# Fitting a minibinder to the molecular chaperone Tir

The surface covered by this binder spans several strands of the molecular chaperone Tir from Burkholderiaceae, together with neighbouring helices and loops. Hydrophobic side chains lie among arginines, a histidine and many acidic residues.

Target sequence: MNVSKGFKDAFDRLIGEFGASIGIPDLEFDEDGLCHIRIDDSYPITFRRDDERYRLSTIGLISDSLPASLDSDFVHDILVANIAPLREDGPAIGVEPTSGTVVLYRNVPLSNLDMHSFQQMLGNFIELQKSWVDRFLEQPFRAV

Starting minibinder, 65 residues: MYKIEKEPISVLSYAMLAVLSALFGLKDKKKLKKYYEENFEDSDEDEDDPFYKRVKKKFKKILKQ

Backbone model:
Amino acid sequence: MNVSKGFKDAFDRLIGEFGASIGIPDLEFDEDGLCHIRIDDSYPITFRRDDERYRLSTIGLISDSLPASLDSDFVHDILVANIAPLREDGPAIGVEPTSGTVVLYRNVPLSNLDMHSFQQMLGNFIELQKSWVDRFLEQPFRAV
Amino acid sequence: MYKIEKEPISVLSYAMLAVLSALFGLKDKKKLKKYYEENFEDSDEDEDDPFYKRVKKKFKKILKQ
């Protein structure tokens, strides 16, 4: 009998085992397929299960809004960073056009994730998220 | 090494809720509606900031989907 103990599928197993490893035993995807965490009191991250493409999306808040102005060197750095998904399913920065919210996101096939690779992916994601948050805070939001 | 906490739905960042609703069409929009009422609804007066007006219009559109 190949029933996983207490988990319905591989998405639920991954998030449940992650939760257990960090002392949050009730970590689970909600009815919208979302799981929300906060890192170091300051960095919101949401996981989304994508059953249609069998992948995990990781979405991190960078900024509530796009800055009033972005210098050209900063725009260039964003564009350079956004080549990463073509190489290794790496993360990218986007602005959601309806909300104006800036997010970091990464899509990884669930077949490529076990607990070790998930934790390594998440650690790399958090460090990049923190770095972009700091850089966006340096931009002039209130100069106008 | 990181302090990791479950983010209760009751304190989810409203910016995150807005972007997730726009991207994925959340079934329960009560928190986004509350955020809109607290930050935009009582400012029905003209605002000079074009960015503020655009953001307010976009949240209103999301809530009506």
């Amino acid at each position: 009998m190949n029933v996983s103990k207490g988990f319905k599928d591989a998405f639920d197993r991954l998030i449940g085992e992650f939760g257990a490893s960090i002392g949050i035993p009730d970590l689970e995807f909600d009815e919208d397929g979302l799981c929300h965490i906060r890192i170091d009191d300051s960095y919101p991250i949401t996981f989304r299960r994508d059953d249609e493409r069998y992948r995990l999306s990781t979405i991190g808040l960078i900024s509530d809004s796009l800055p009033a102005s972005l210098d050209s060197d900063f725009v260039h750095d964003i564009l350079v960073a956004n080549i990463a998904p073509l190489r290794e399913d790496g993360p990218a920065i986007g602005v959601e056009p309806t909300s104006g919210t800036v997010v970091l996101y990464r899509n990884v096939p669930l077949s490529n994730l076990d607990m070790h690779s998930f934790q390594q992916m998440l650690g790399n994601f958090i460090e990049l998220q923190k770095s972009w948050v700091d850089r966006f805070l340096e931009q002039p939001f209130r100069a106008v | 090494m990181y302090k990791i906490e479950k983010e209760p739905i009751s304190v989810l960042s409203y910016a995150m809720l807005a972007v997730l609703s726009a991207l994925f069409g959340l079934k329960d929009k009560k928190k986004l509606k509350k955020y809109y009422e607290e930050n935009f609804e009582d400012s029905d007066e003209d605002e000079d900031d074009p960015f503020y007006k655009r953001v307010k219009k976009k949240f209103k559109k999301i809530l009506k989907q």

All structures and outcomes here are computed, and none was measured. Each mutant is built on and compared with the working design, the best so far. Mutated residues belong to the binder, and their contact partners to the target.

## 1. V19A

Problem: Binder Val19, in the first helix, rests against target Glu96, Thr101 and Val103. What does V19A do?

Solution: Predicted affinity increases, and V19A is kept. Alanine gives up Val103, while the backbone of binder Ala15 gains a hydrogen bond to target Thr101. A smaller side chain may let the helix settle closer.

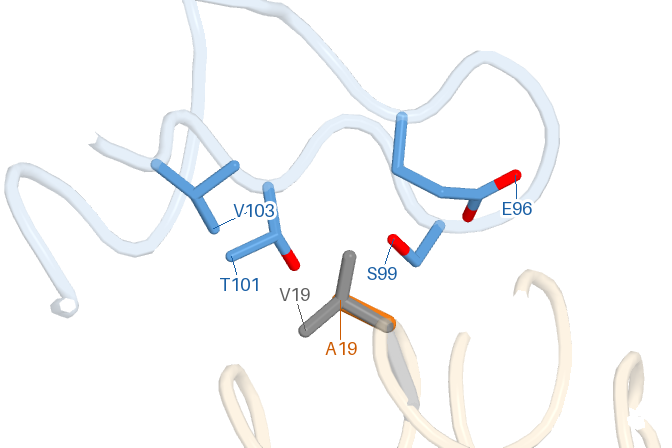
V19A, with the old side chain gray, the new one orange, and target Glu96, Thr101 and Val103 blue. Only one of the repeated predictions is pictured each time, with dashes for its possible hydrogen bonds; some don't hold up in repeat predictions, and the text doesn't count them.

## 2. R54G

Problem: Binder Arg54, in the third helix, has no steady target contact. Does R54G matter?

Solution: The ranking holds level, and arginine stays. Glycine makes no steady contact either, suggesting that this side chain contributes little in this design.

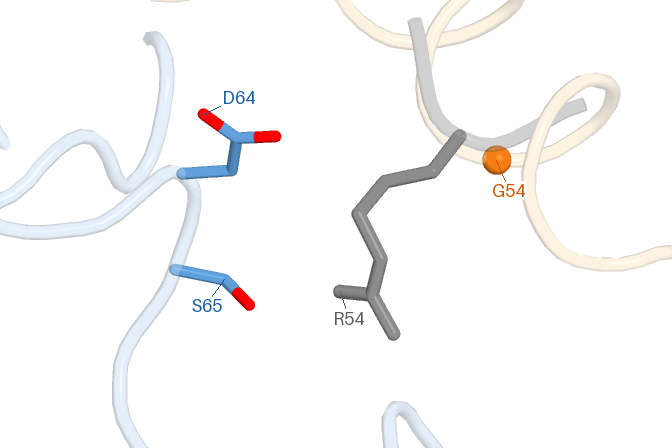
R54G near target Asp64 and Ser65.

## 3. Y2Q, E5Y, E7M, L12R

Problem: In and around the binder's strand, Tyr2 touches target Ile39, Ile126 and Glu127, Glu5 pairs backbones with Arg38, Glu7 forms a salt bridge with Arg38, and Leu12 meets His36. What if all four change?

Solution: The mutant ranks far worse and cannot be placed reliably on the target. Lost aromatic packing or charge pairing could be responsible, but the mutations cannot be separated.

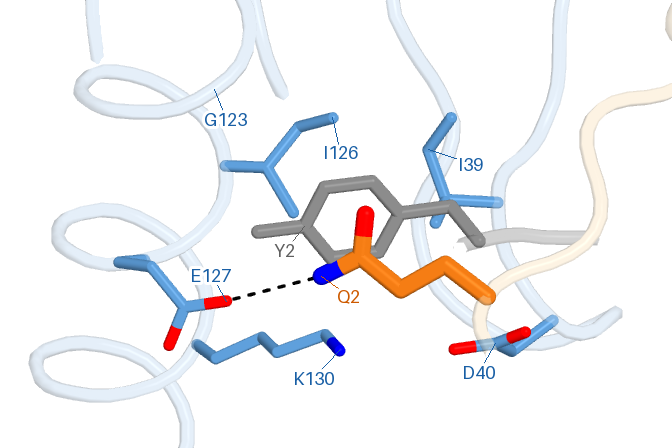
Y2Q beside target Ile39, Ile126 and Glu127.

## 4. A15S, A22W, D28N

Problem: In the first helix, Ala15 contacts target Asp64 and Thr101, and Ala22 contacts Glu96 and Thr98. Loop residue Asp28 lies near the like-charged target Glu31. How does replacing them fare?

Solution: Computed binding goes down. Yet Ser15 hydrogen-bonds to Asp64, Trp22 trades Thr98 for Pro97, and Asn28 hydrogen-bonds to Glu31. These plausible contacts do not explain the decline.

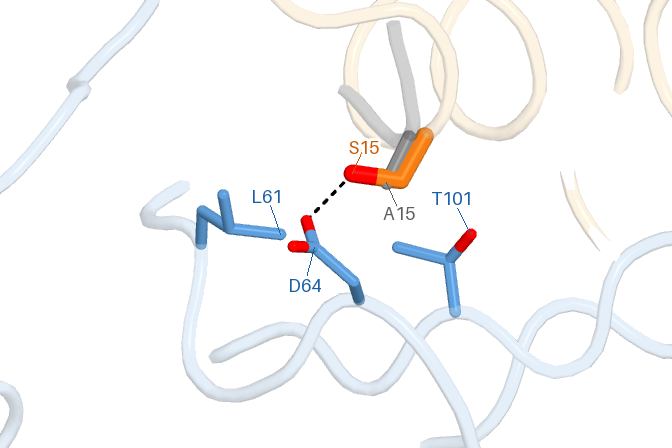
A15S near target Leu61, Asp64 and Thr101.

## 5. E5D, L20G

Problem: Strand residue Glu5 pairs with the backbone of target Arg38, and helix residue Leu20 leans on Thr46. What follows from shortening both?

Solution: Predicted affinity decreases sharply, leaving no dependable bound arrangement. Aspartate generally suits strands poorly, and glycine removes packing and loosens helices, so either may be at fault.

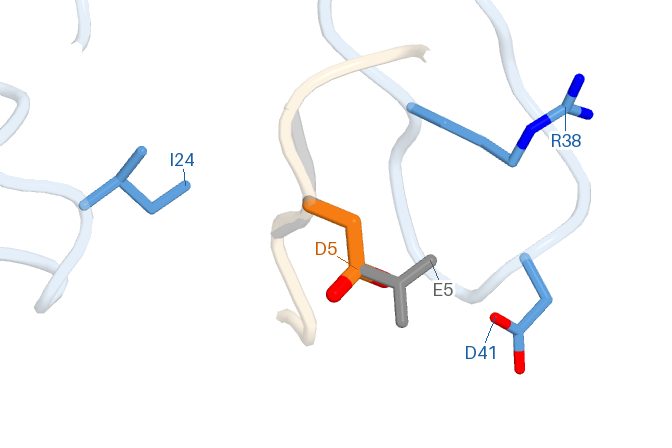
E5D near target Arg38 and Asp41.

## 6. Y2F, F24W

Problem: Binder Tyr2 hydrogen-bonds to target Glu127, while Phe24 in the first helix lies against Arg48 and Ile59. What do different aromatics do?

Solution: The ranking is about the same, and neither is kept. Phe2 loses the hydrogen bond but retains its packing, adding target Gly123 and Lys130. Trp24 keeps the same partners. Ring packing may be what matters at both sites.

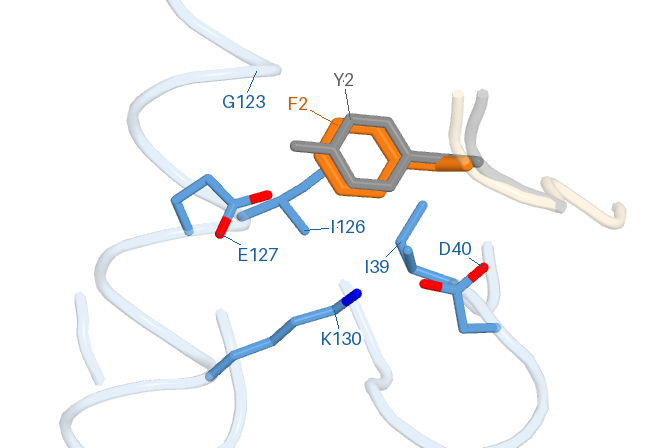
Y2F among target Ile39, Ile126, Glu127 and Lys130.

## 7. E7L, I9F, A15S

Problem: Just past the binder's strand, Glu7 lies along target His36, Ile37 and Arg38, and Ile9 has no steady partner. Ala15 meets target Asp64 and Thr101. How do these mutations fare together?

Solution: The mutant ranks better and becomes the working design. Leu7 keeps the packing and backbone bond without the salt bridge, and binder Glu5 now lies against Arg38. Phe9 only grazes His36, while Ser15 hydrogen-bonds to Asp64. Nonpolar packing and the added hydroxyl may both help, though neither is isolated.

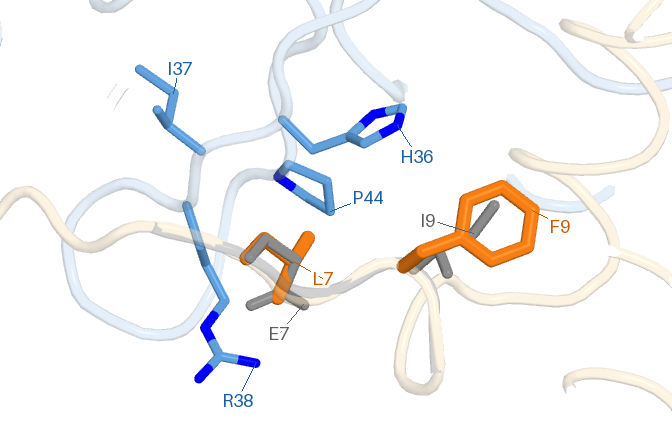
E7L and I9F beside target His36, Ile37 and Arg38.

## 8. E5Y, K27N

Problem: Binder Glu5 now forms a salt bridge with target Arg38, and the loop backbone at Lys27 hydrogen-bonds to Asp32. What happens with E5Y and K27N?

Solution: Computed binding goes down steeply. Tyr5 retains only backbone pairing, Asn27 has no steady contact, and binder Lys3 loses its salt bridge to target Asp41. Weaker charge pairing along the strand is a likely contributor.

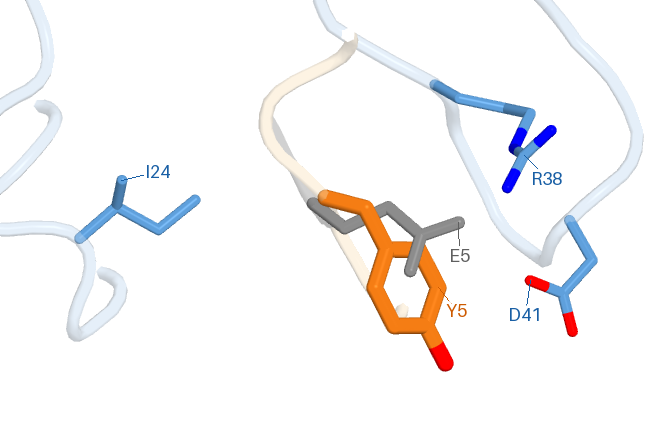
E5Y near target Arg38 and Asp41.

## 9. K6Q, S13P, E37D

Problem: Strand residue Lys6 pairs with the charge of target Asp26, loop residue Ser13 brushes Leu61 and Asp64, and Glu37 in the second helix has no steady partner. What does changing them do?

Solution: Predicted affinity is essentially unchanged, so the working design stands. Gln6 contacts target Ile24 and Leu27, Pro13 meets Pro44 and Leu61, and Asp37 stays unengaged. Added packing may offset the lost salt bridge.

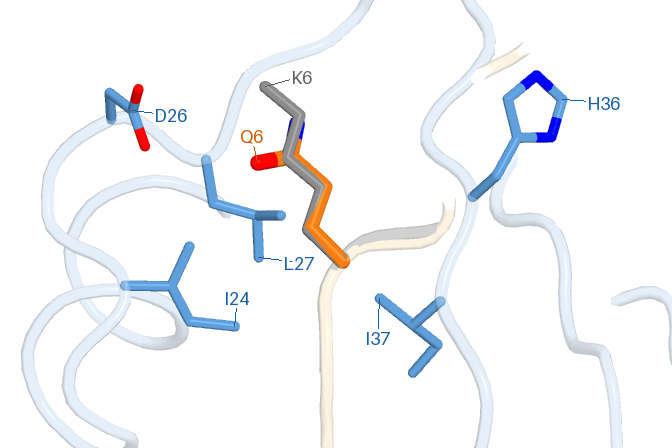
K6Q beside target Ile24, Asp26 and Leu27.

## 10. Y2F, L7A, A18S

Problem: Binder Tyr2 hydrogen-bonds to target Glu127, Leu7 covers His36 through Arg38, and helix residue Ala18 skims Glu96 and Ser99. Where does this mutant rank?

Solution: It ranks far worse. Phe2 loses the Glu127 bond and binder Ser15 loses one to target Asp64, while Ala7 and Ser18 keep their neighbours. Alanine probably buries less surface than leucine, but the contacts hardly explain so large a drop.

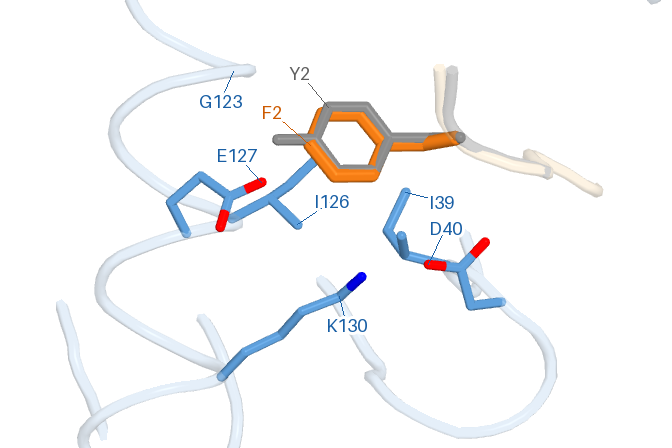
Y2F near target Ile39, Ile126 and Glu127.

## 11. L20V

Problem: Binder Leu20 sits on target Thr46. What is the effect of L20V?

Solution: Predicted affinity decreases. Val20 keeps Thr46 and adds target Leu34, but binder Ser15 loses its packing against target Thr101. Valine may shift the helix, although the cause is unclear.

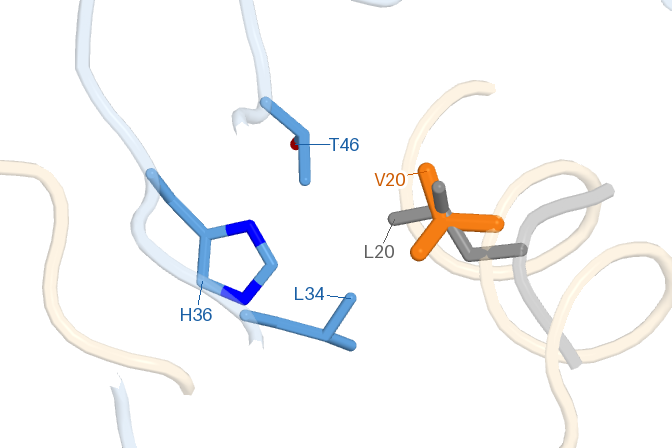
L20V beside target Leu34 and Thr46.

## 12. K3Y, S15Q, A18S, D28A

Problem: Binder Lys3 bonds to target Asp40 and Asp41, and Ser15 to Asp64 and Thr101. Ala18 grazes Ser99, and Asp28 lies near Glu31. What comes of mutating all four?

Solution: Computed binding goes far down, with no trustworthy placement on the target. Tyrosine cannot replace the Lys3 salt bridge, and glutamine may crowd position 15, but neither explanation is tested alone.

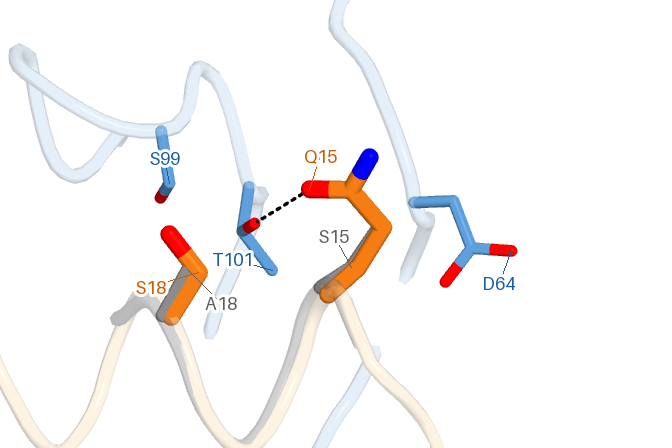
S15Q and A18S near target Asp64, Ser99 and Thr101.

## 13. V55H, K58I

Problem: In the binder's third helix, Val55 has no steady contact and Lys58 just reaches target Thr98. Do V55H and K58I make a difference?

Solution: Computed binding goes up, and both are carried forward. His55 and Ile58 only brush the target loop at Ser99, but binder Phe51 gains contact with Asp64 and Arg54 hydrogen-bonds to the Ser99 backbone. The benefit may be indirect, through how this helix sits.

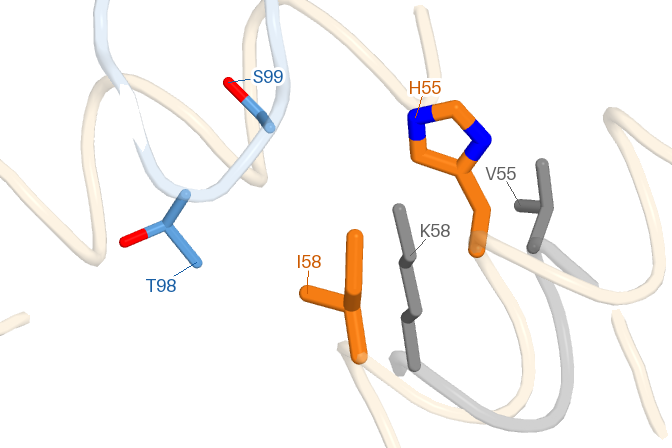
K58I and V55H beside target Thr98 and Ser99.

## 14. K6Q, S13P, A22W, Y52F

Problem: Binder Lys6 forms a salt bridge with target Asp26, Ser13 skims Leu61 and Asp64, and Ala22 touches Glu96. Tyr52 in the third helix lacks a steady partner. What does this combination do?

Solution: Predicted affinity increases, and all four join the working design. Gln6 trades Asp26 for target Ile24, Pro13 rests on Pro44 and Leu61, Trp22 adds Pro97, and Phe52 remains unengaged. Broader packing may explain the gain. The first three appeared earlier in mutants that brought no improvement, so context seems to matter.

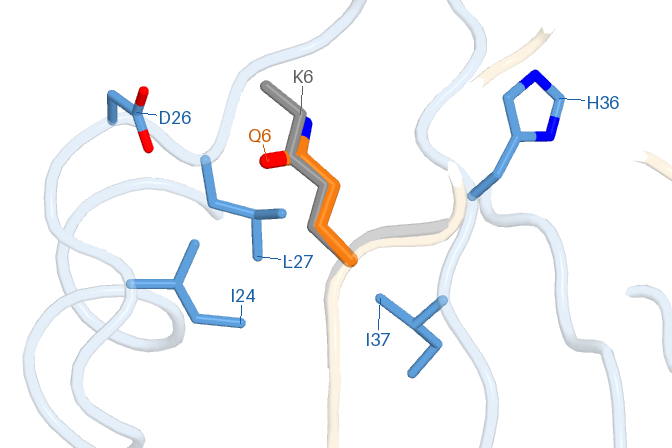
K6Q near target Ile24, Asp26 and Leu27.

## 15. Q6K, M16F, A18L, F51I

Problem: Binder Gln6 touches target Ile24 and Leu27, and Met16 in the first helix nestles among Ile45, Thr46, Ile59 and Leu61. Ala18 brushes Ser99, and Phe51 meets Asp64. How do the replacements rank?

Solution: The mutant ranks worse. Lys6 regains target Asp26, Phe16 reaches additional residues including Val103, Leu18 presses on Ser99, and Ile51 moves to Ser65. Extra bulk may strain the first helix's fit, but the contacts identify no culprit.

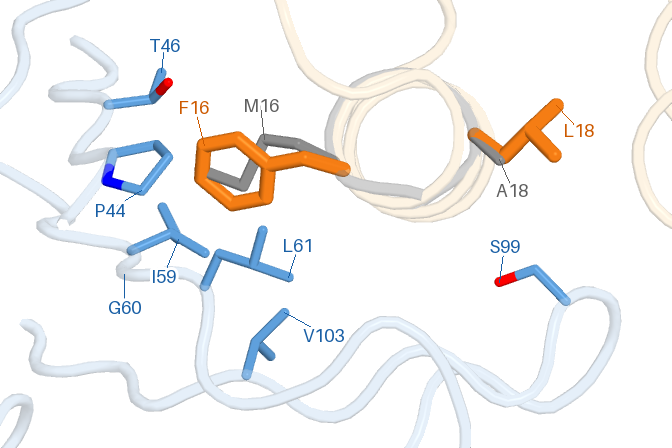
M16F and A18L among target Thr46, Ile59, Leu61 and Ser99.

## 16. E5K, A18L, W22Y, D28N

Problem: Binder Glu5 pairs with the charge of target Arg38, Ala18 skims Ser99, Trp22 covers Glu96 and Pro97, and the Asp28 backbone bonds to Asp32. What results from these mutations?

Solution: Computed binding goes down. Lys5 keeps only backbone pairing, Leu18 meets Ser99, Tyr22 adds target Thr98, and Asn28 switches to Glu31. Placing a positive charge beside Arg38 is a plausible cause, though not an isolated one.

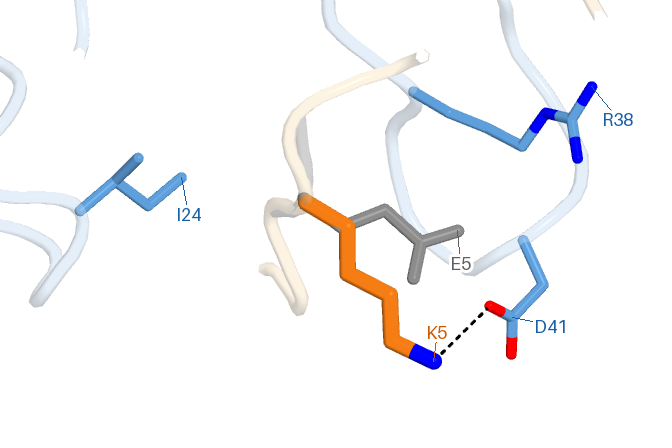
E5K near target Arg38 and Asp41.

## 17. L20V

Problem: Binder Leu20 still rests on target Thr46. What does L20V do in the present working design?

Solution: The ranking scarcely moves, and leucine stays. Val20 again adds target Leu34, but this time binder Ser15 keeps its packing on target Thr101. The cost of valine apparently depends on its surroundings.

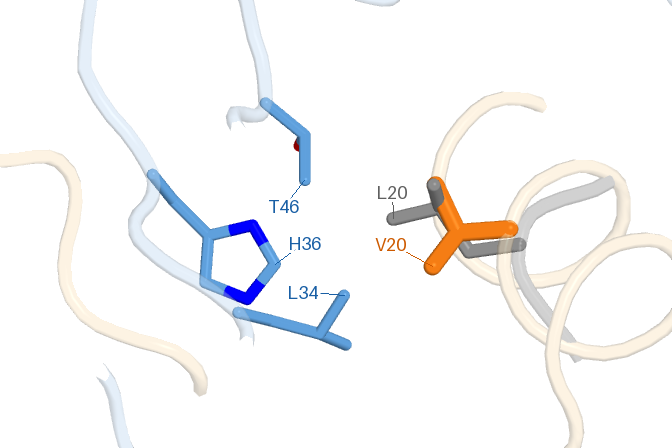
L20V near target Leu34, His36 and Thr46.

## What the target wants

The best design is mutant 14, which carries K6Q, E7L, I9F, S13P, A15S, V19A, A22W, Y52F, V55H and K58I. It ranks far better than the start, and its interface is predicted with confidence.

Final sequence: MYKIEQLPFSVLPYSMLAALSWLFGLKDKKKLKKYYEENFEDSDEDEDDPFFKRHKKIFKKILKQ

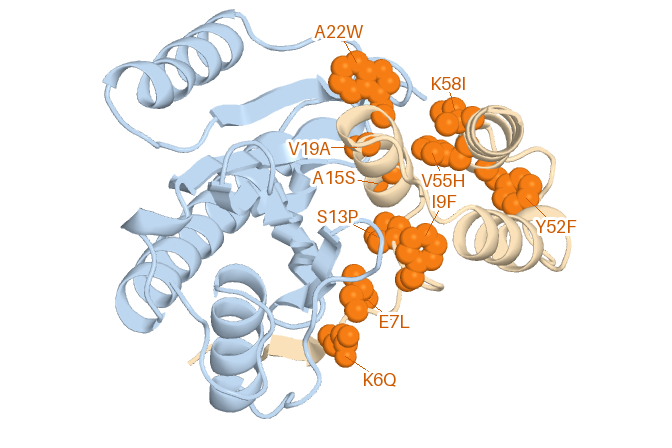
The final complex, with the target pale blue, the binder pale orange and the changed side chains as orange spheres.

The predictions favor a binder strand that pairs with the target backbone from His36 to Asp40. Along this stretch they favor an aromatic at binder position 2, lysine at 3 facing target Asp41, glutamate at 5 facing Arg38, and hydrophobic packing from Leu7 and the never-varied Ile4.

In the binder's first helix, they favor small residues at 15 and 19: serine to bond with target Asp64, and alanine against Thr101. Binder Met16, Leu20 and aromatics at 22 and 24 supply the surrounding packing, while the third helix rests by target Asp64 and Ser99.

The predictions disfavor replacing binder Glu5, cutting Leu7 or Leu20 down to alanine or glycine, respectively, and adding much bulk at 15, 16 or 18. These cautions come from combined mutations, so they are less certain than the preference for alanine over valine at 19.